# Substitutions in a minibinder against a DUF4145 domain-containing protein

The target is a DUF4145 domain-containing protein from Methanotrichaceae, and the sequence used may represent a single domain. Its binding site is a largely helical surface, bordered by loops, that mixes hydrophobic and charged side chains. All structures and binding outcomes described here are computed rather than measured.

Target sequence: MIEIEQTKDSSGTTHQKLKLTEDDAARFDVTKFISPVTDTEIDVENLLSVGSIQDEFYVKLIEEINALYNYKFPTSLYILMRKLLENLLIEILRKKYGTLELELYYNTSKGRFNDFSVLLDNFESKLDDFKIITSSLDADTIVKMRKYKERGNKAAHSIDTNITIDKIRSEKDDIDFIVNLLIRLLQNIT

Starting binder sequence: GRRRRSSSGRDLDKEFIRAMTQLFPNPEDYFDDDDDDDDDDDIFEFLVAAIRKALKTLRKRRQ

Folding the sequences together gives this model.
């Protein structure tokens, strides 16, 4: 639980600790915080070698993931990778099934997109439909996506795991394949 | 295994994420649900935004 003291400001929400850290975040000089790591072992290779993409959201996110890979920021990388995979699944399910099967990707009772675990379950349940479009998709792909969901989850909660850039590098081919597969699937849905 | 990673070194990337998490207001409000924390978790989107801002600043300074 975060310490909330010295509350009190305009919104009735405690702010003293937030102001101290929000002010740091707002004026945060990234080089002061993570500079010793970024200057020593920068990779020049990309993690993701995705082909043609027209959607600016994914272009930017992929470039950011590659930058995090180059700077050796594996914790942040897993967080952004979770965002990438989750959004790809939402868009794939939405594009393929539309509003007639809205609940595959949207939780109407909560008024938000389905949790990533639910998205993965629903994607898996439709695997035969997606294999018609992209025959290289299989259940092993789903297993690997669940692994990266779990790692993104642990990274976001600051749970101490074996999050290292070397681990990501050893799995580069799998990661690149999964992302390219999902992007190709999205592009080929009619 | 790398030496600076294990016994004495600080993982500044992980420390950054931990520090940003502690800045988030009323974190128990976002962790009360038993839901998957990837969709219901405004803190996740806050962390994504923090990472993107830090990365943008870092990339700008290197140019």
């Amino acid at each position: 639980m975060i310490e909330i003291e010295q509350t009190k400001d305009s919104s009735g929400t405690t702010h003293q600790k937030l102001k101290l850290t929000e002010d740091d975040a707002a004026r945060f000089d990234v080089t002061k915080f993570i500079s010793p790591v970024t200057d020593t072992e920068i990779d020049v290779e990309n993690l993701l070698s995705v082909g043609s993409i027209q959607d600016e959201f994914y272009v930017k996110l992929i470039e950011e993931i590659n930058a995090l890979y180059n700077y050796k920021f594996p914790t942040s990388l897993y967080i952004l990778m979770r965002k990438l995979l989750e959004n790809l699944l939402i868009e794939i399910l939405r594009k393929k099934y539309g509003t007639l099967e809205l609940e595959l990707y949207y939780n109407t009772s909560k008024g938000r997109f389905n949790d990533f675990s639910v998205l993965l379950d629903n994607f898996e349940s439709k695997l035969d439909d997606f294999k018609i479009i992209t025959s290289s998709l299989d259940a092993d792909t789903i297993v690997k996506m669940r692994k990266y969901k779990e790692r993104g989850n642990k990274a976001a909660h600051s749970i101490d795991t074996n999050i290292t850039i070397d681990k990501i590098r050893s799995e580069k081919d799998d990661i690149d394949f999964i992302v390219n597969l999902l992007i190709r699937l999205l592009q080929n849905i009619t | 295994g790398r030496r600076r990673r294990s016994s004495s070194g600080r993982d500044l990337d992980k420390e950054f994420i931990r520090a940003m998490t502690q800045l988030f207001p009323n974190p128990e409000d976002y962790f009360d649900d038993d839901d998957d924390d990837d969709d219901d978790d405004d803190i996740f989107e806050f962390l994504v935004a923090a990472i993107r801002k830090a990365l943008k600043t870092l990339r700008k300074r290197r140019q």

The 63-residue binder meets the target mainly through two helices. Each mutant is built on and compared with the incumbent, the best design so far. All substitutions are in the binder.

## D38I, D39M, F44S and L47T

For this binder, D38I, D39M, F44S and L47T together are predicted to hinder binding severely. All lie in helix 2. In the incumbent, both aspartates sit near the like-charged target D115, while F44 rests against target I79, R82 and K83, and L47 against target A156. The mutant cannot be placed reliably on the target. Losing hydrophobic bulk at 44 and 47 may outweigh any relief of repulsion, but the effects cannot be separated.

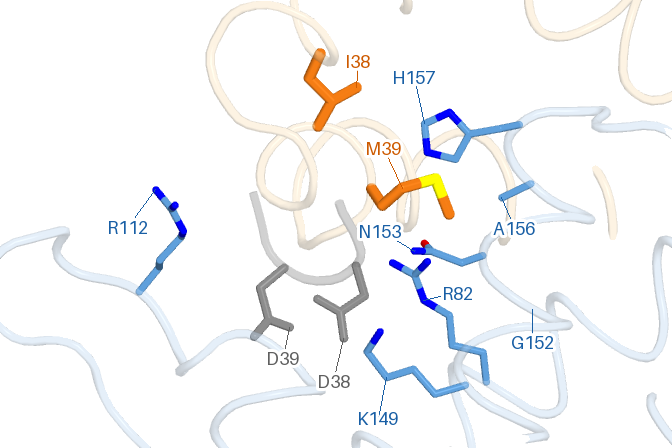
D38I and D39M are overlaid on the earlier pose near target R82, R112 and H157, with old side chains gray, new ones orange and target residues blue. Each close-up shows one of several predicted models, with close polar atoms joined by dashes; the description keeps to bonds found in a majority of the models.

## R10E

The R10E variant of the binder is predicted to gain affinity. The arginine, in helix 1, has no persistent partner. The glutamate contacts target P74, T164 and I165, hydrogen-bonds to the I165 backbone, and pairs its own backbone with that of target K72. A carboxylate can accept a hydrogen bond from a backbone amide, which plausibly anchors this end of the helix. This mutant becomes the incumbent.

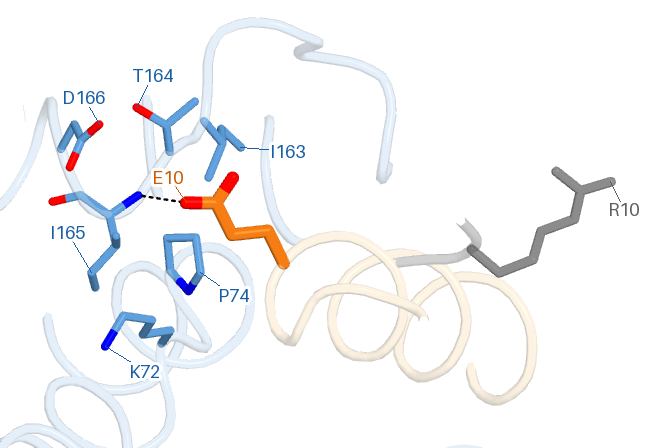
R10E is shown with target K72, P74, T164 and I165, the old binder overlaid on the new pose.

## I51Q

Introduced into the binder, I51Q gives a predicted affinity that is greatly compromised. The helix 2 isoleucine occupies a mostly hydrophobic pocket formed by target L68, S76, I79 and L80. Glutamine hydrogen-bonds to S76 but loses both leucines. The new bond probably cannot repay the lost packing and the burial of an amide.

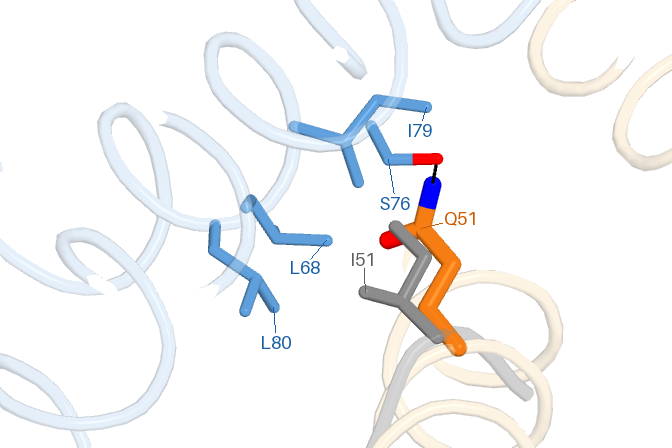
I51Q is shown with target L68, S76, I79 and L80.

## S6N

With S6N, the binder likely ranks alongside the incumbent in predicted affinity. Neither side chain at this loop position engages the target consistently, so the polar exchange probably matters little. The incumbent stays.

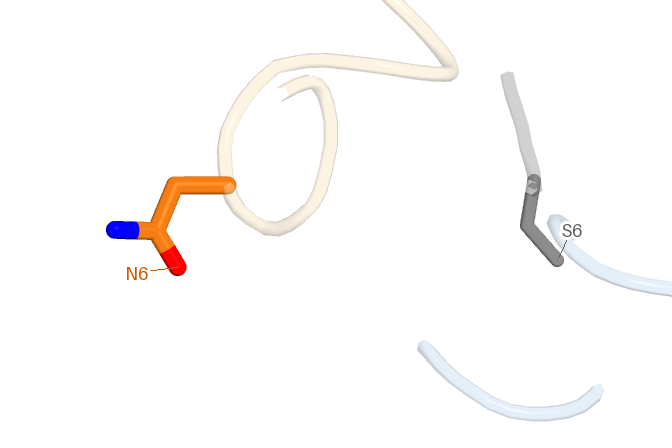
S6N is shown with the old binder overlaid on the new pose and no target residue near enough to draw.

## E10A, I17Y, A49T and I51V

For this binder, combining E10A, I17Y, A49T and I51V is expected to hinder binding. Alanine gives up the E10 anchor, and the shorter valine no longer reaches target L68. In helix 1, Y17 keeps target T75 and I79 and adds hydrogen bonds to the backbone of target A155 and A156. Position 49 has no steady partner either way. The losses at 10 and 51 may outweigh what tyrosine adds.

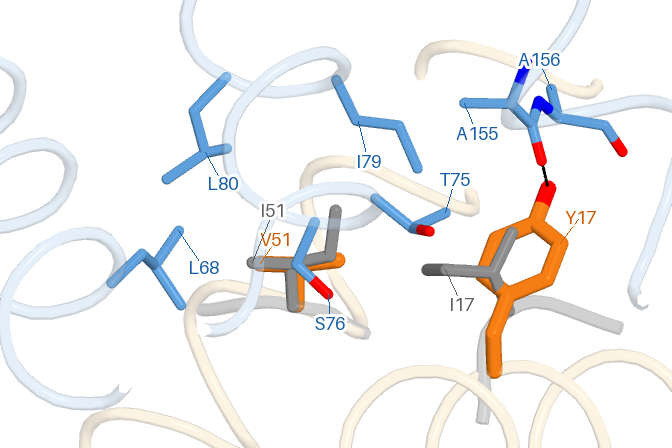
I17Y and I51V are shown with target L68, T75, I79, L80, A155 and A156.

## F24L, F31W, D38E and R59H

The F24L, F31W, D38E and R59H variant keeps roughly the same predicted affinity. In the loop between the helices, residue 24 trades target L18 for I2, while W31 preserves the phenylalanine's contacts with target A156 and H157. E38 leaves target D115 and only grazes target K110 and R112. Residue 59 remains marginal. These peripheral exchanges appear tolerated as a set, but are not retained.

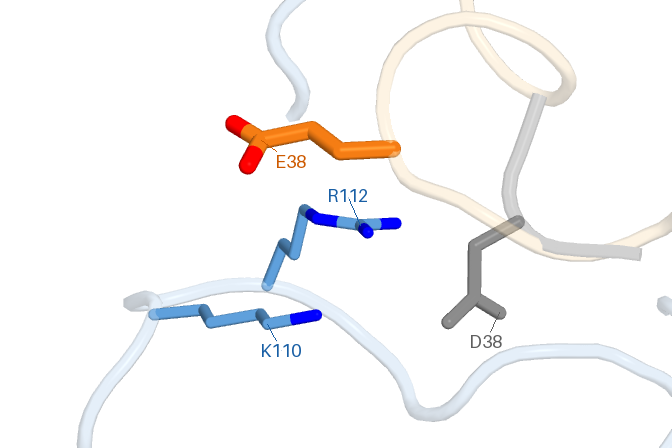
D38E is shown with target K110 and R112, the old binder overlaid on the new pose.

## S7L

Introduced into the binder, S7L gives a computed affinity that is essentially conserved. Like the serine, the leucine finds no lasting target partner from this loop, so its added hydrophobicity apparently goes unused. It is not adopted.

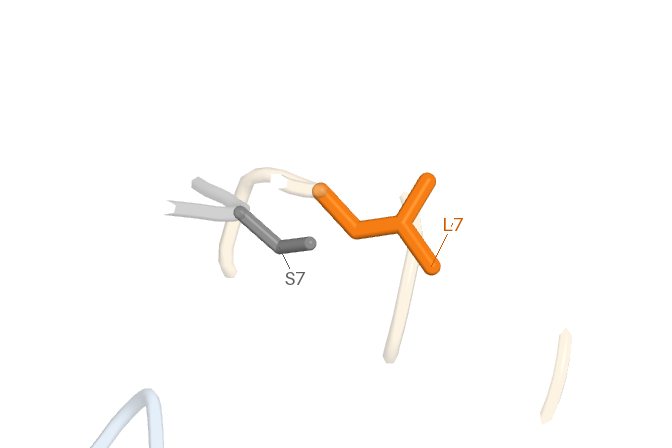
S7L is shown with no target residue close enough to draw.

## T21F, F31N, I51W and R61Q

With T21F, F31N, I51W and R61Q, the binder likely ranks far below the incumbent in predicted affinity. F21 exchanges a hydrogen bond to the target A156 backbone for contact with target S158, N31 loses target A156 and H157, and residue 61 stays marginal. W51 reaches target I34 and F73 but leaves I79 and L80, and the binder shifts. The indole may be too large for the pocket, although the other losses could also contribute.

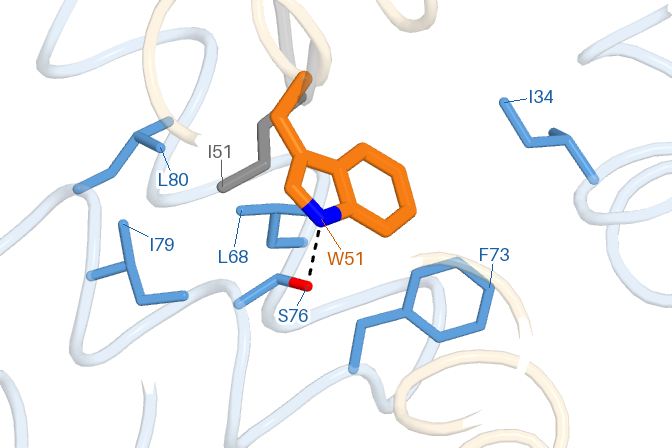
I51W is shown with target I34, L68, F73, S76, I79 and L80.

## M20A

For this binder, M20A is predicted to be binding-neutral. Alanine in helix 1 still touches target F28, as methionine does, and binder L23 now meets that ring too. The long side chain therefore seems dispensable. The incumbent is unchanged.

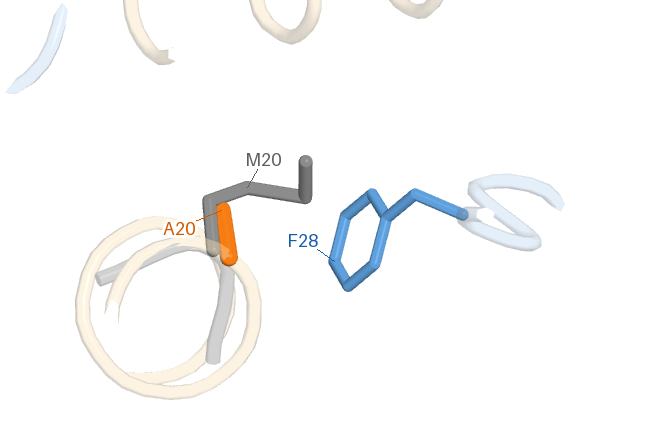
M20A is shown with target F28.

## D13S, F31W, D38Q and I51R

The D13S, F31W, D38Q and I51R variant is predicted to lose much of its affinity. No dependable binding mode emerges. In the incumbent, D13 of helix 1 hydrogen-bonds to the backbone of target T75 and S76, a role serine may fill poorly. Arginine also brings a charge to the hydrophobic pocket around 51. Both look more suspect than the changes at 31 and 38, which tolerate substitution in an earlier mutant.

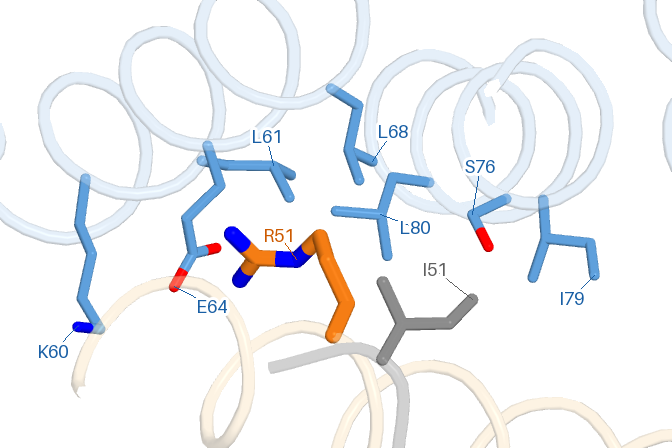
I51R is overlaid on the earlier pose near target E64, L68, S76, I79 and L80.

## E10F, R18M, F46T and R52Y

Introduced together, E10F, R18M, F46T and R52Y give a modelled affinity that is severely compromised. The mutant's position on the target is uncertain. It lacks the E10 carboxylate, the F46 ring that meets target L18, and the R52 charge that pairs with target E64, whereas binder R18 only brushes target S158 to begin with. Any of these losses could contribute.

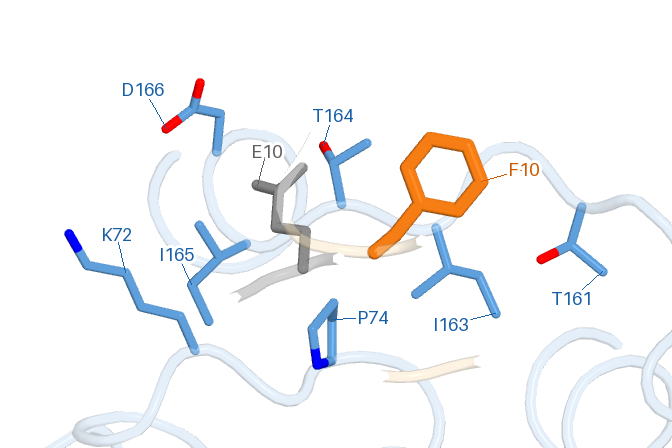
E10F is shown with target K72, P74, T164 and I165.

## D38H

With D38H, the binder likely ranks alongside the incumbent in computed affinity. Histidine removes a negative charge beside target D115 and makes only glancing contact with target K110, R112 and D115. That apparent repulsion thus seems to cost little, and D38 stays.

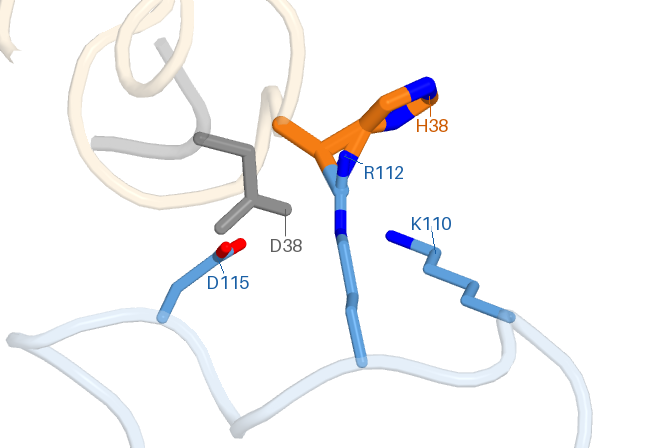
D38H is shown with target K110, R112 and D115, the old binder overlaid on the new pose.

## I51F

For this binder, I51F is predicted to hinder binding strongly. The isoleucine's fit among target L68, S76, I79 and L80 gives way to no credible placement of the binder. Since phenylalanine is also hydrophobic, the pocket probably selects for size and shape as well.

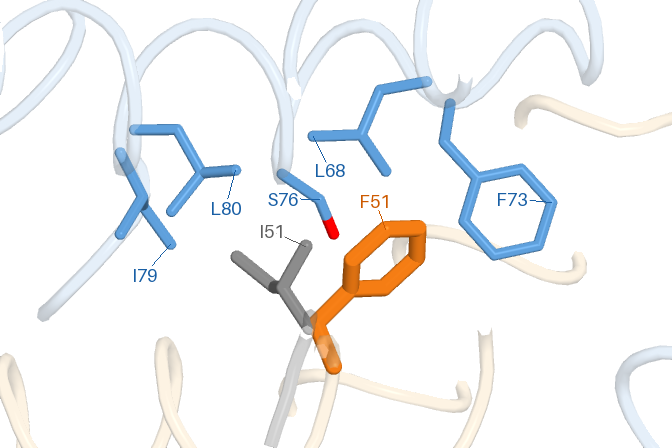
I51F is shown with target L68, F73, S76, I79 and L80.

## L12A, F16L, M20A and R62F

The L12A, F16L, M20A and R62F variant is expected to gain affinity. The binder shifts as three helix 1 side chains shrink. Residue 12 moves from target P36 to F73, residue 16 exchanges target F28 for V30 while keeping F33, and A20 retains target F28. At the end of helix 2, F62 packs against target V37 and Y71, which the arginine only skims. Closer seating and added aromatic packing may both help, but no single substitution can be credited. All four enter the incumbent.

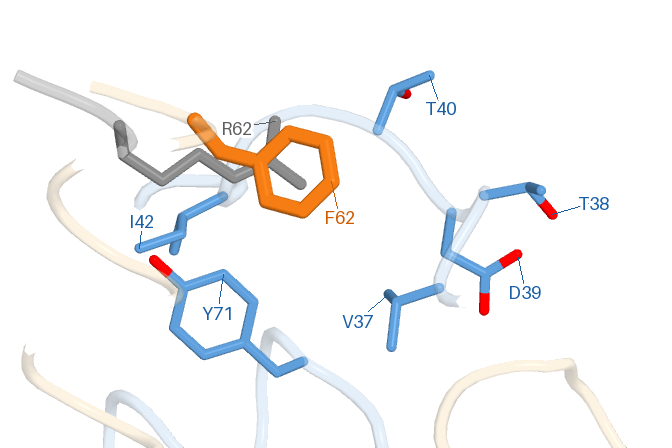
R62F is shown with target V37, I42 and Y71.

## I17P, F24Y, D32P and F44Q

Introduced into the binder, I17P, F24Y, D32P and F44Q give a predicted affinity that is sharply compromised. P17 loses target T75 and I79 and probably distorts helix 1. Y24 loses target L18 and L20, while loop residue 32 has no stable partner before or after. Q44 keeps target R82 but exchanges I79 for A156. The binder moves, and E10 parts from target K72 and P74. Lost packing and helix strain are both plausible causes.

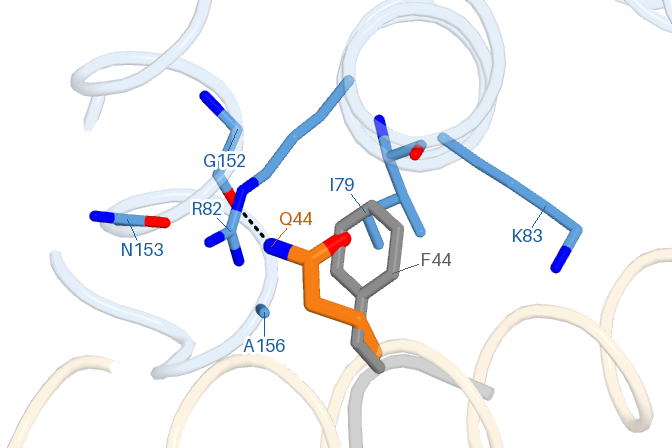
F44Q is shown with target I79, R82, K83 and A156.

## Final design and target preferences

The best design carries R10E, L12A, F16L, M20A and R62F. It outranks the starting binder in predicted binding, and its interface is modelled with confidence.

Final binder sequence: GRRRRSSSGEDADKELIRAATQLFPNPEDYFDDDDDDDDDDDIFEFLVAAIRKALKTLRKRFQ

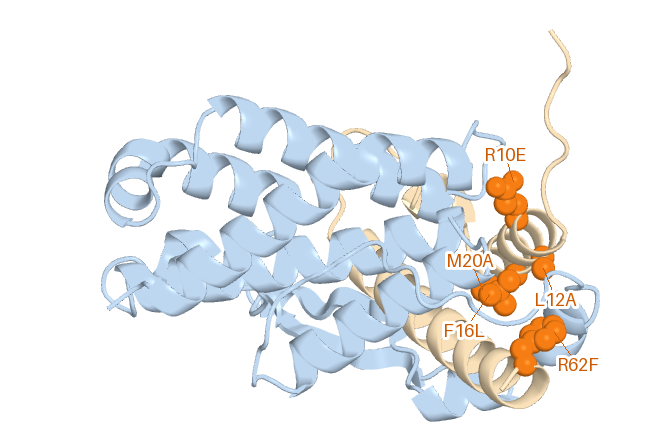
The final complex is shown with the target pale blue, the binder pale orange and side chains that differ from the start as orange spheres.

The predictions favor isoleucine at binder position 51, filling the pocket of target L68, S76, I79 and L80. Glutamine and phenylalanine each fare far worse alone, and every combination containing valine, tryptophan or arginine there also declines. They likewise favor glutamate at 10, bonded to the target I165 backbone.

Evidence from combined substitutions is less direct. It supports keeping binder D13 at the target T75 and S76 backbone, R52 opposite target E64, and hydrophobic side chains at 17, 44 and 47 around target I79. Smaller nonpolar residues at 12, 16 and 20 are favored as a set with phenylalanine at 62, which lies against target V37 and Y71. Binder positions 6, 7 and 38 appear permissive. The changes to avoid are polar or aromatic replacements at 51, loss of the carboxylate at 10 and, more tentatively, proline within helix 1 or polar residues on the packed face of helix 2.